An arginine on a strand of this YggU family protein is the landmark of the site: it sits right after a short loop, and the starting nanobody meets it with a pair of aspartates. Every structure and outcome below comes from a computational prediction, and none has been checked by experiment.

Target sequence: MFTTPYRKISAIKYIGNRILLQCQIKTGVAMVRSGIISVSDDQVKIGVIAQPRDSEANSEVCRVLSELFKCPMSDVEIVRGHKSRVKRLAIMQIGVKWGDNVEKITTEIRNKLEQAVNK

Starting nanobody: EVQLVESGGGLVQPGGSLRLSCAASDYNFRSFDVGWYRQAPGKGREFVAAITDSGSTSYADSVKGRFTISRDNSKNTVYLQMNSLRAEDTAVYYCAAISVKDITSDYWGQGTQVTVSS

Structure prediction before any mutation:
Amino acid sequence: MFTTPYRKISAIKYIGNRILLQCQIKTGVAMVRSGIISVSDDQVKIGVIAQPRDSEANSEVCRVLSELFKCPMSDVEIVRGHKSRVKRLAIMQIGVKWGDNVEKITTEIRNKLEQAVNK
Amino acid sequence: EVQLVESGGGLVQPGGSLRLSCAASDYNFRSFDVGWYRQAPGKGREFVAAITDSGSTSYADSVKGRFTISRDNSKNTVYLQMNSLRAEDTAVYYCAAISVKDITSDYWGQGTQVTVSS
Repeated sequence: MFTTPYRKISAIKYIGNRILLQCQIKTGVAMVRSGIISVSDDQVKIGVIAQPRDSEANSEVCRVLSELFKCPMSDVEIVRGHKSRVKRLAIMQIGVKWGDNVEKITTEIRNKLEQAVNK
Repeated sequence: EVQLVESGGGLVQPGGSLRLSCAASDYNFRSFDVGWYRQAPGKGREFVAAITDSGSTSYADSVKGRFTISRDNSKNTVYLQMNSLRAEDTAVYYCAAISVKDITSDYWGQGTQVTVSS
């Protein structure tokens, strides 16, 4: 039997169709620093080459995730924070299996993000 | 505060059907991704089906073609239609919901028992 437990901000959520990420975007990084910078309990930090207020920053964030998760750009969406360095990203994963156990799924997604750090 | 309540479970013969409901109190339920999971005794909780806030669906291979997930946002309710039930479908079924807009809103229901037995 489950009750409604206490909830706190988590970097990664997954309910079976898409991955939701809480991201912090660092703009103006060198190319070798672009991509996943770090993964903490409550944020995925992503570096992009685009400067602050550059219209390309949002596209670059989506491209980083599209390439990491091997999905089309159209499957990656900024669902909150279009004009903010703090953004929530959704990545459609229809037909992609992350496993059967809900607790392990989030761990496997985190592992994929962590493997991409500094790449 | 969002509360999820599952209903519609029960005892059914093999080949039978049940419709499970997951109801929510939140006026913003349309912005939630919702999924069904199940847990048989002594086993881990396994994915069954999910539906996004926009209506895209996914299913575990073991239930494809037999189960259909749907949503009625006017009633803040998600349904799982279960047809052609088998003994191995016996489990406690849980719904879970996460707000697409606010990922701190991750909710689970208390579960409803489904028993498939002759």

Numbering runs sequentially along each chain, not by an antibody scheme. The arginine is target R18, and the aspartates are binder D33 and D53. The binder's CDR2 lies against the target loop at I15, G16 and N17, while CDR3 covers target K13, L20 and Q22 and reaches R80 and R88. Each step makes its swaps in the best nanobody so far, which I call the parent.

Step 1 combines G35→V in CDR1 with I98→F and K101→W in CDR3, and the modelled interface deteriorates. In the parent, G35 grazes target I15, I98 rests on target K13, I15 and L20, and K101 has a backbone hydrogen bond with target R80. The variant cannot be placed reliably, so its contacts are unknown. All three swaps add bulk, which makes crowding plausible, but none can be singled out.

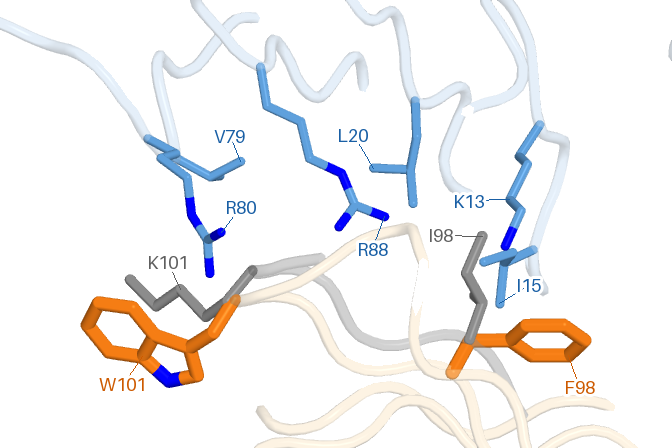
I98→F and K101→W near target K13, I15, L20 and R80, with old side chains gray, new ones orange and target residues blue. These views use one predicted model apiece and draw its polar contacts as dashes; the text counts only contacts that most of the models share.

Step 2 pairs D33→P in CDR1 with D106→S in CDR3. The modelled interface gets worse, and no dependable pose emerges. In the parent, D33 lies on target I15 and forms a salt bridge with R18, while D106 forms one with target K13. Neither proline nor serine carries a charge, so lost pairing with these basic residues is a reasonable guess, though proline may also strain the loop.

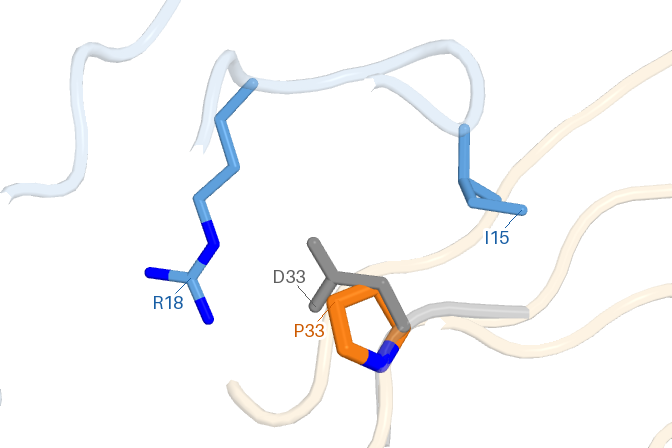
D33→P beside target I15 and R18, with the variant laid onto the parent's pose.

With S54→T and S56→R in CDR2 and I98→V in CDR3, step 3 improves the modelled interface. Binder position 54 has no lasting contact before or after. S56 has a backbone hydrogen bond with target N17, whereas the longer R56 lies against target M92. V98 keeps the isoleucine's contacts with target K13, I15 and L20 despite being a carbon smaller. The arginine's reach or the valine's easier fit could be responsible, and all three swaps pass into the new parent.

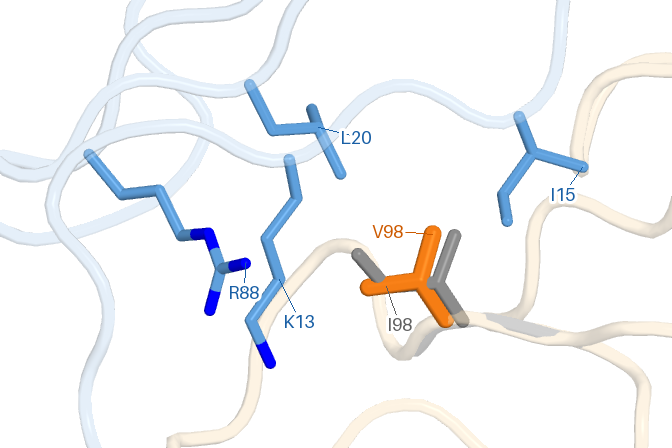
I98→V among target K13, I15, L20 and R88.

Step 4 reverses a charge in CDR3 with K101→D, and the modelled interface improves again. The lysine's backbone hydrogen bond with target R80 gives way to a salt bridge from the aspartate. Nearby, binder D102 loses its own bridge to R80, binder S99 loses a backbone hydrogen bond with target R88, and binder I103 gains contact with target D42. An acid probably suits this arginine-rich patch better than another positive charge. D101 is carried forward.

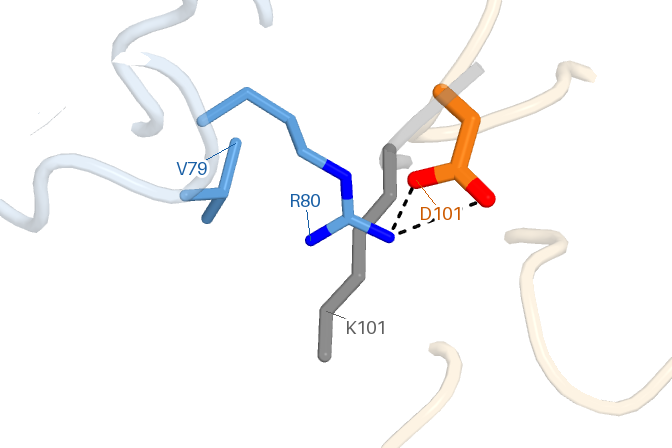
K101→D next to target V79 and R80.

Step 5 makes S31→N in CDR1 along with T52→S and S58→N in CDR2, and the modelled interface deteriorates sharply. In the parent, S31 has no stable partner, T52 sits against target R18 and M92, and S58 hydrogen bonds to the backbone of target G16 while touching N17. The variant's placement is too uncertain to read. Suspicion falls on the CDR2 swaps, since they alter residues in contact with the target.

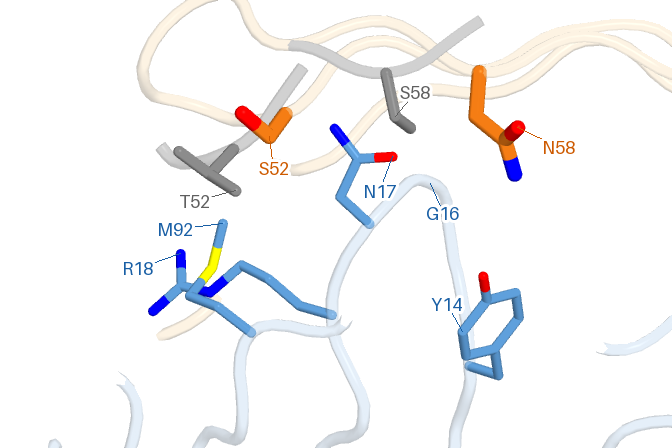
S58→N and T52→S with target G16, N17, R18 and M92.

Step 6 takes T52→S alone, which is enough for a large deterioration of the modelled interface. Serine keeps threonine's hydroxyl but lacks its methyl group. There is no trustworthy pose to inspect, but I infer that the methyl helps fill the space against target R18 and M92, or holds CDR2 in shape. This swap could account for step 5 without its companions.

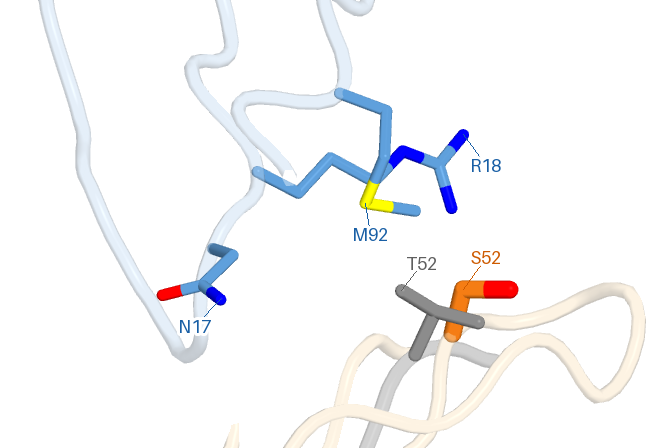
T52→S beside target N17, R18 and M92.

In step 7, D33→P in CDR1 joins A96→L and T104→K in CDR3. The modelled interface is far worse, with no settled arrangement of the chains. Proline removes the parent's salt bridge from D33 to target R18. Leucine adds bulk where A96 already meets target I15, and lysine puts a positive charge where T104 skims target R7, K8 and K13, all basic. Any of these could hurt.

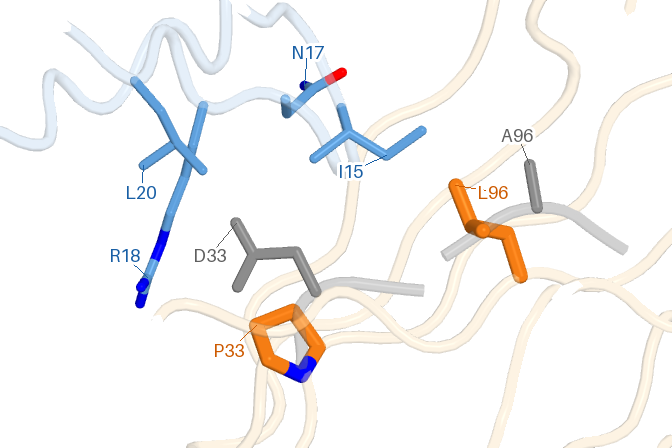
D33→P and A96→L near target I15, N17, R18 and L20.

Step 8 tries D53→N in CDR2 with I103→L in CDR3, and the modelled interface deteriorates. The salt bridge from position 53 to target R18 becomes a hydrogen bond. Position 103 shifts from target I9, Q22 and D42 to K13, L20 and R88, and binder V100 moves from target V79 to L20. New hydrogen bonds link binder Y37 and D101 to target G16 and R88 respectively, but the parent stays ahead.

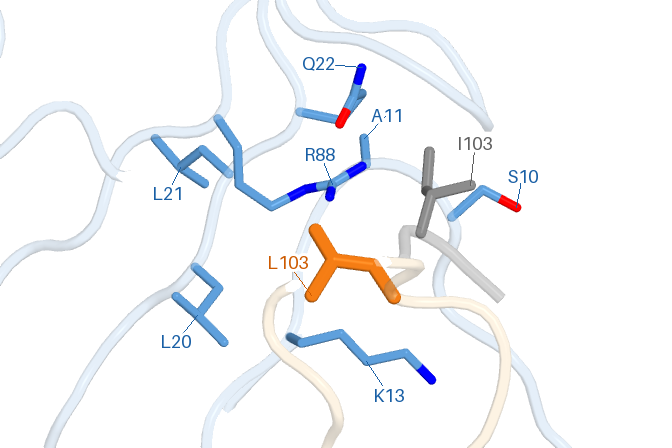
I103→L among target S10, K13, L20, Q22 and R88.

Step 9 isolates D53→N, and the modelled interface deteriorates badly. A neutral amide cannot reproduce the salt bridge to target R18, and this time the nanobody finds no convincing position. This parent seems to depend on that charge. Since the same swap costs less in step 8, L103 appears to cushion the loss there.

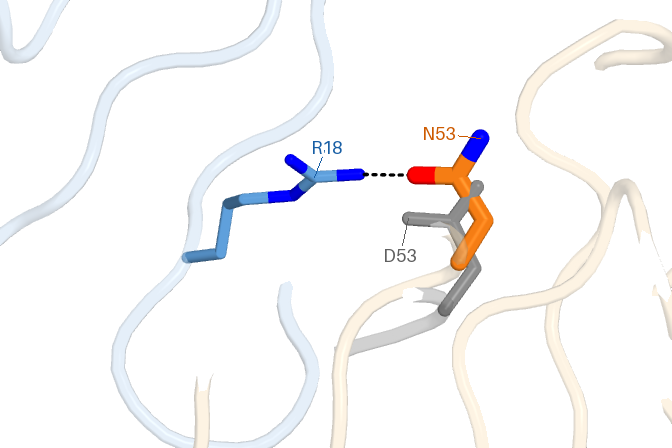
D53→N facing target R18.

Step 10 groups D53→N and S58→N in CDR2 with D102→N in CDR3, giving a much poorer modelled interface. In the parent, D53 pairs with target R18, S58 holds target G16 and N17, and binder D102 only brushes target K13 and R88. The new contacts cannot be assigned. D53→N alone already does comparable damage, so this says little about the other two swaps.

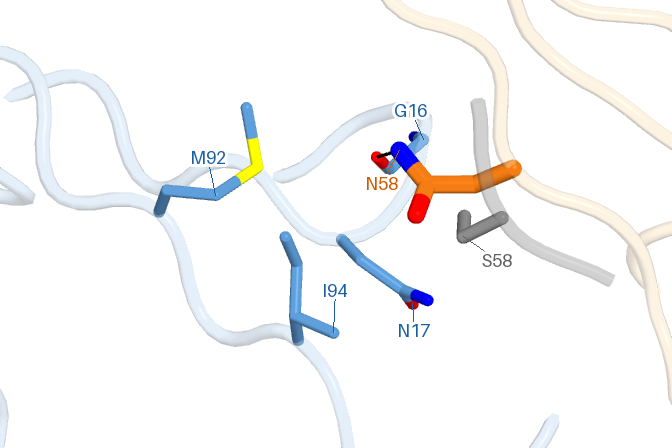
S58→N near target G16, N17, M92 and I94.

For step 11 the swaps are V34→A in CDR1 and A50→L and R56→P in CDR2. The modelled interface deteriorates greatly, leaving no reliable pose. In the parent, V34 makes no regular contact, A50 sits against target G16 with a backbone hydrogen bond to N17, and R56 leans on target M92. Leucine may be too large for that close approach, while proline gives up the arginine's reach and restricts the backbone.

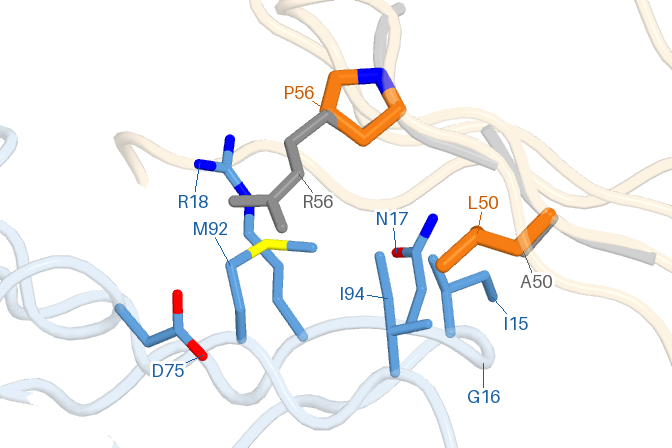
A50→L and R56→P near target G16, N17, R18 and M92, with the variant overlaid on the parent's pose.

Step 12 introduces G35→F in CDR1 and V98→F in CDR3, and the modelled interface suffers heavily. Both positions face target I15 in the parent, G35 only just reaching it and V98 also contacting target K13. The variant has no clear placement, but two aromatic rings aimed at the same spot probably overfill it. Step 1, which also enlarges both positions, fits that reading.

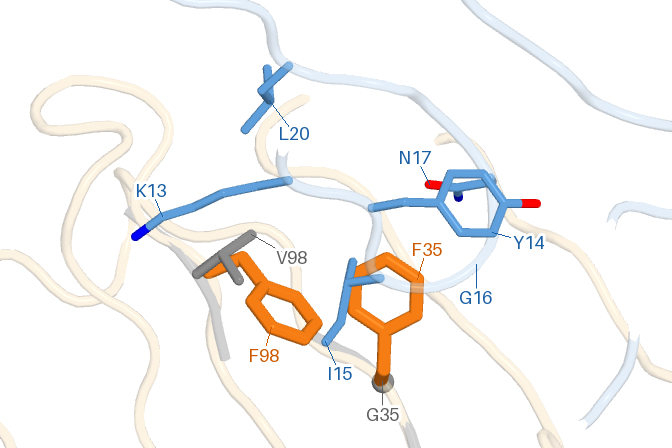
V98→F and G35→F around target K13, I15 and L20, with the variant superimposed on the parent's pose.

Step 13 makes two CDR3 swaps, I103→L and D106→T, and the modelled interface improves. Where isoleucine touches target I9, Q22 and D42, leucine nestles among K13, L20, Q22 and R88, and its backbone hydrogen bonds to that of target S10. D106 hardly reaches target K13 in this parent, whereas T106 hydrogen bonds to it.

Elsewhere, binder Y37 takes over from V98 on target I15, binder E46 meets target D100, and binder D101 adds a backbone hydrogen bond with target R88. CDR3 seems better seated, although the credit belongs to the pair. Both swaps enter the parent.

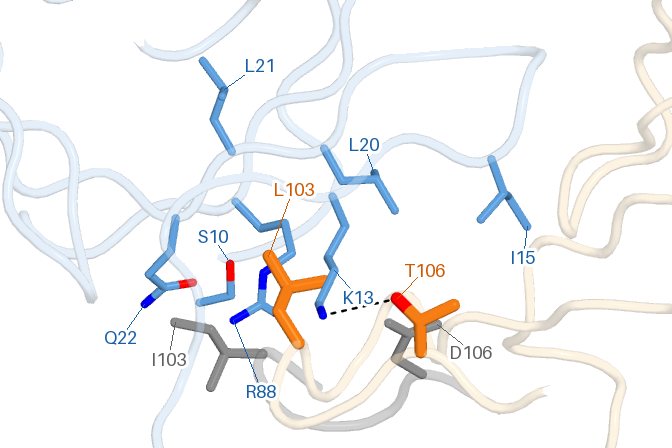
I103→L and D106→T with target S10, K13, L20, Q22 and R88.

Step 14 combines D53→N in CDR2 with T104→S and S105→D in CDR3. Here the modelled interface deteriorates. N53 has a hydrogen bond to target R18 in place of the salt bridge, and S104 stays on target R7. Position 105, previously just within reach of target K13, forms a salt bridge with R7. Binder V98 regains target I15, but binder Y37 loses it, and the links from binder E46 to target D100 and from binder A50's backbone to target N17 disappear. A new salt bridge evidently need not outweigh losses elsewhere.

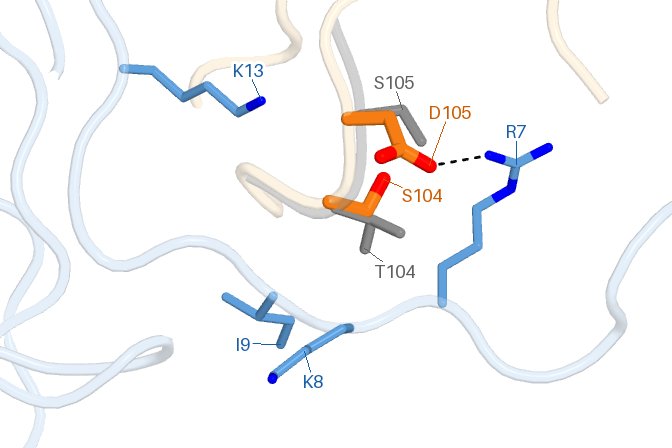
T104→S and S105→D beside target R7, K8, I9 and K13.

Step 15 is L103→W in CDR3, and the modelled interface deteriorates steeply. Tryptophan keeps target Q22 and R88 and picks up I9 and K87, but gives up the leucine's contacts with target K13 and L20 and the backbone bond to S10. Binder F47 and D102 gain backbone hydrogen bonds, while binder A50 and S58 lose contacts with target N17. The ring is probably too big for the leucine's niche and shifts the nanobody as far away as CDR2.

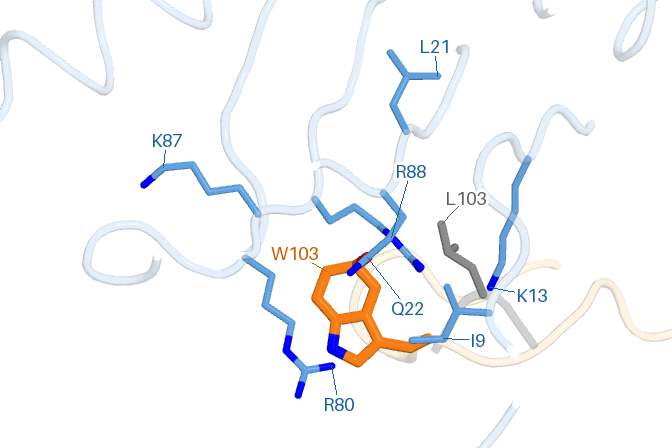
L103→W among target I9, K13, Q22, K87 and R88.

Step 16 applies D53→N alone to the current parent, and the modelled interface is essentially unchanged. The salt bridge to target R18 again becomes a hydrogen bond. Binder A50 and R56 lose their backbone bonds with target N17, but R56 gains a salt bridge with target D75, binder Y37 bonds to target G16, and binder V98 touches target I15. Compared with step 9, the charge matters much less, perhaps because L103 and T106 anchor CDR3 better. This also points to the CDR3 swaps as the likelier trouble in step 14. The parent keeps D53.

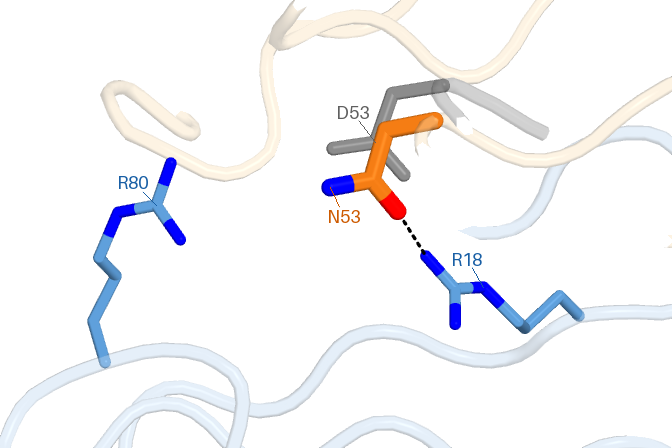
D53→N with target R18 and R80.

Step 17 makes S58→N by itself in CDR2, and the modelled interface holds about level. Asparagine preserves the hydrogen bond to the backbone of target G16 and still lies against N17. It loses the serine's hydrogen bond to N17 but reaches target I94, while binder Y37 gains a bond to the backbone of target I15. This looks like an even trade, and S58 stays.

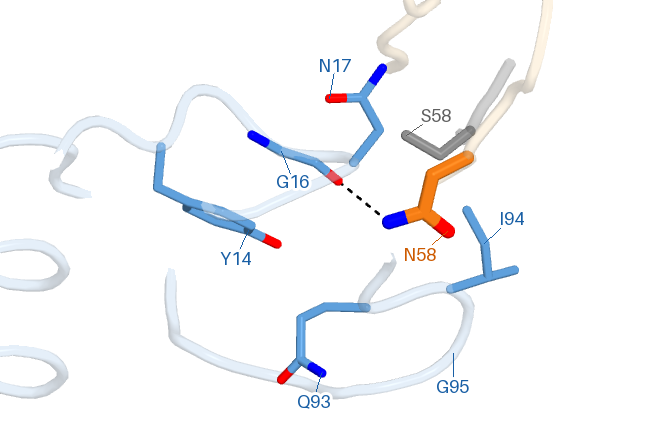
S58→N beside target G16, N17 and I94.

The best design overall comes from step 13 and carries S54→T, S56→R, I98→V, K101→D, I103→L and D106→T. Its modelled interface is much improved over the start, though the prediction is only moderately confident.

Final nanobody: EVQLVESGGGLVQPGGSLRLSCAASDYNFRSFDVGWYRQAPGKGREFVAAITDTGRTSYADSVKGRFTISRDNSKNTVYLQMNSLRAEDTAVYYCAAVSVDDLTSTYWGQGTQVTVSS

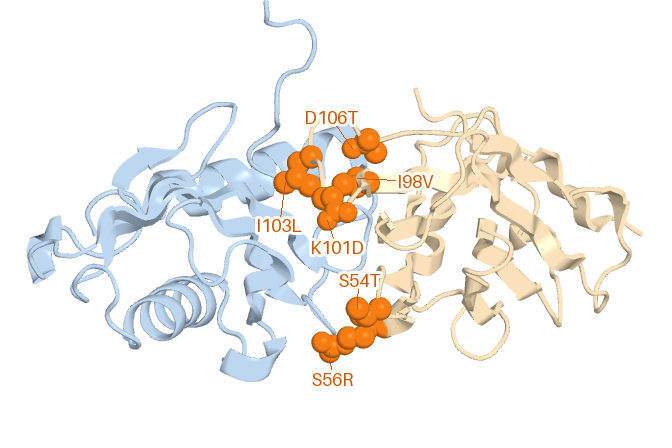
The whole final complex, with the target pale blue, the binder pale orange and the side chains that differ from the start as orange spheres.

Against this target, the predictions favor well-placed acids and compact side chains. Binder D33 and D53 pair with target R18, and binder D101 pairs with target R80, the one gain traced to a single swap. Asparagine is tolerated at 53, but only with L103 and T106 present. Along the target's loop from I15 to N17 and nearby M92, the favored binder has a small A50, threonine at 52, a long R56, and serine or asparagine at 58 to bond to the target backbone. In CDR3, the predictions prefer valine at 98, leucine at 103 between target K13, L20, Q22 and R88, and a threonine at 106 that hydrogen bonds to K13.

The clearest things to avoid are trimming binder T52 to serine and putting tryptophan at 103. On the weaker evidence of combined swaps, the predictions also disfavor bulk at binder positions 35, 50, 96 and 98, proline at 33 or 56, and a positive charge at 104, next to the target's basic loop.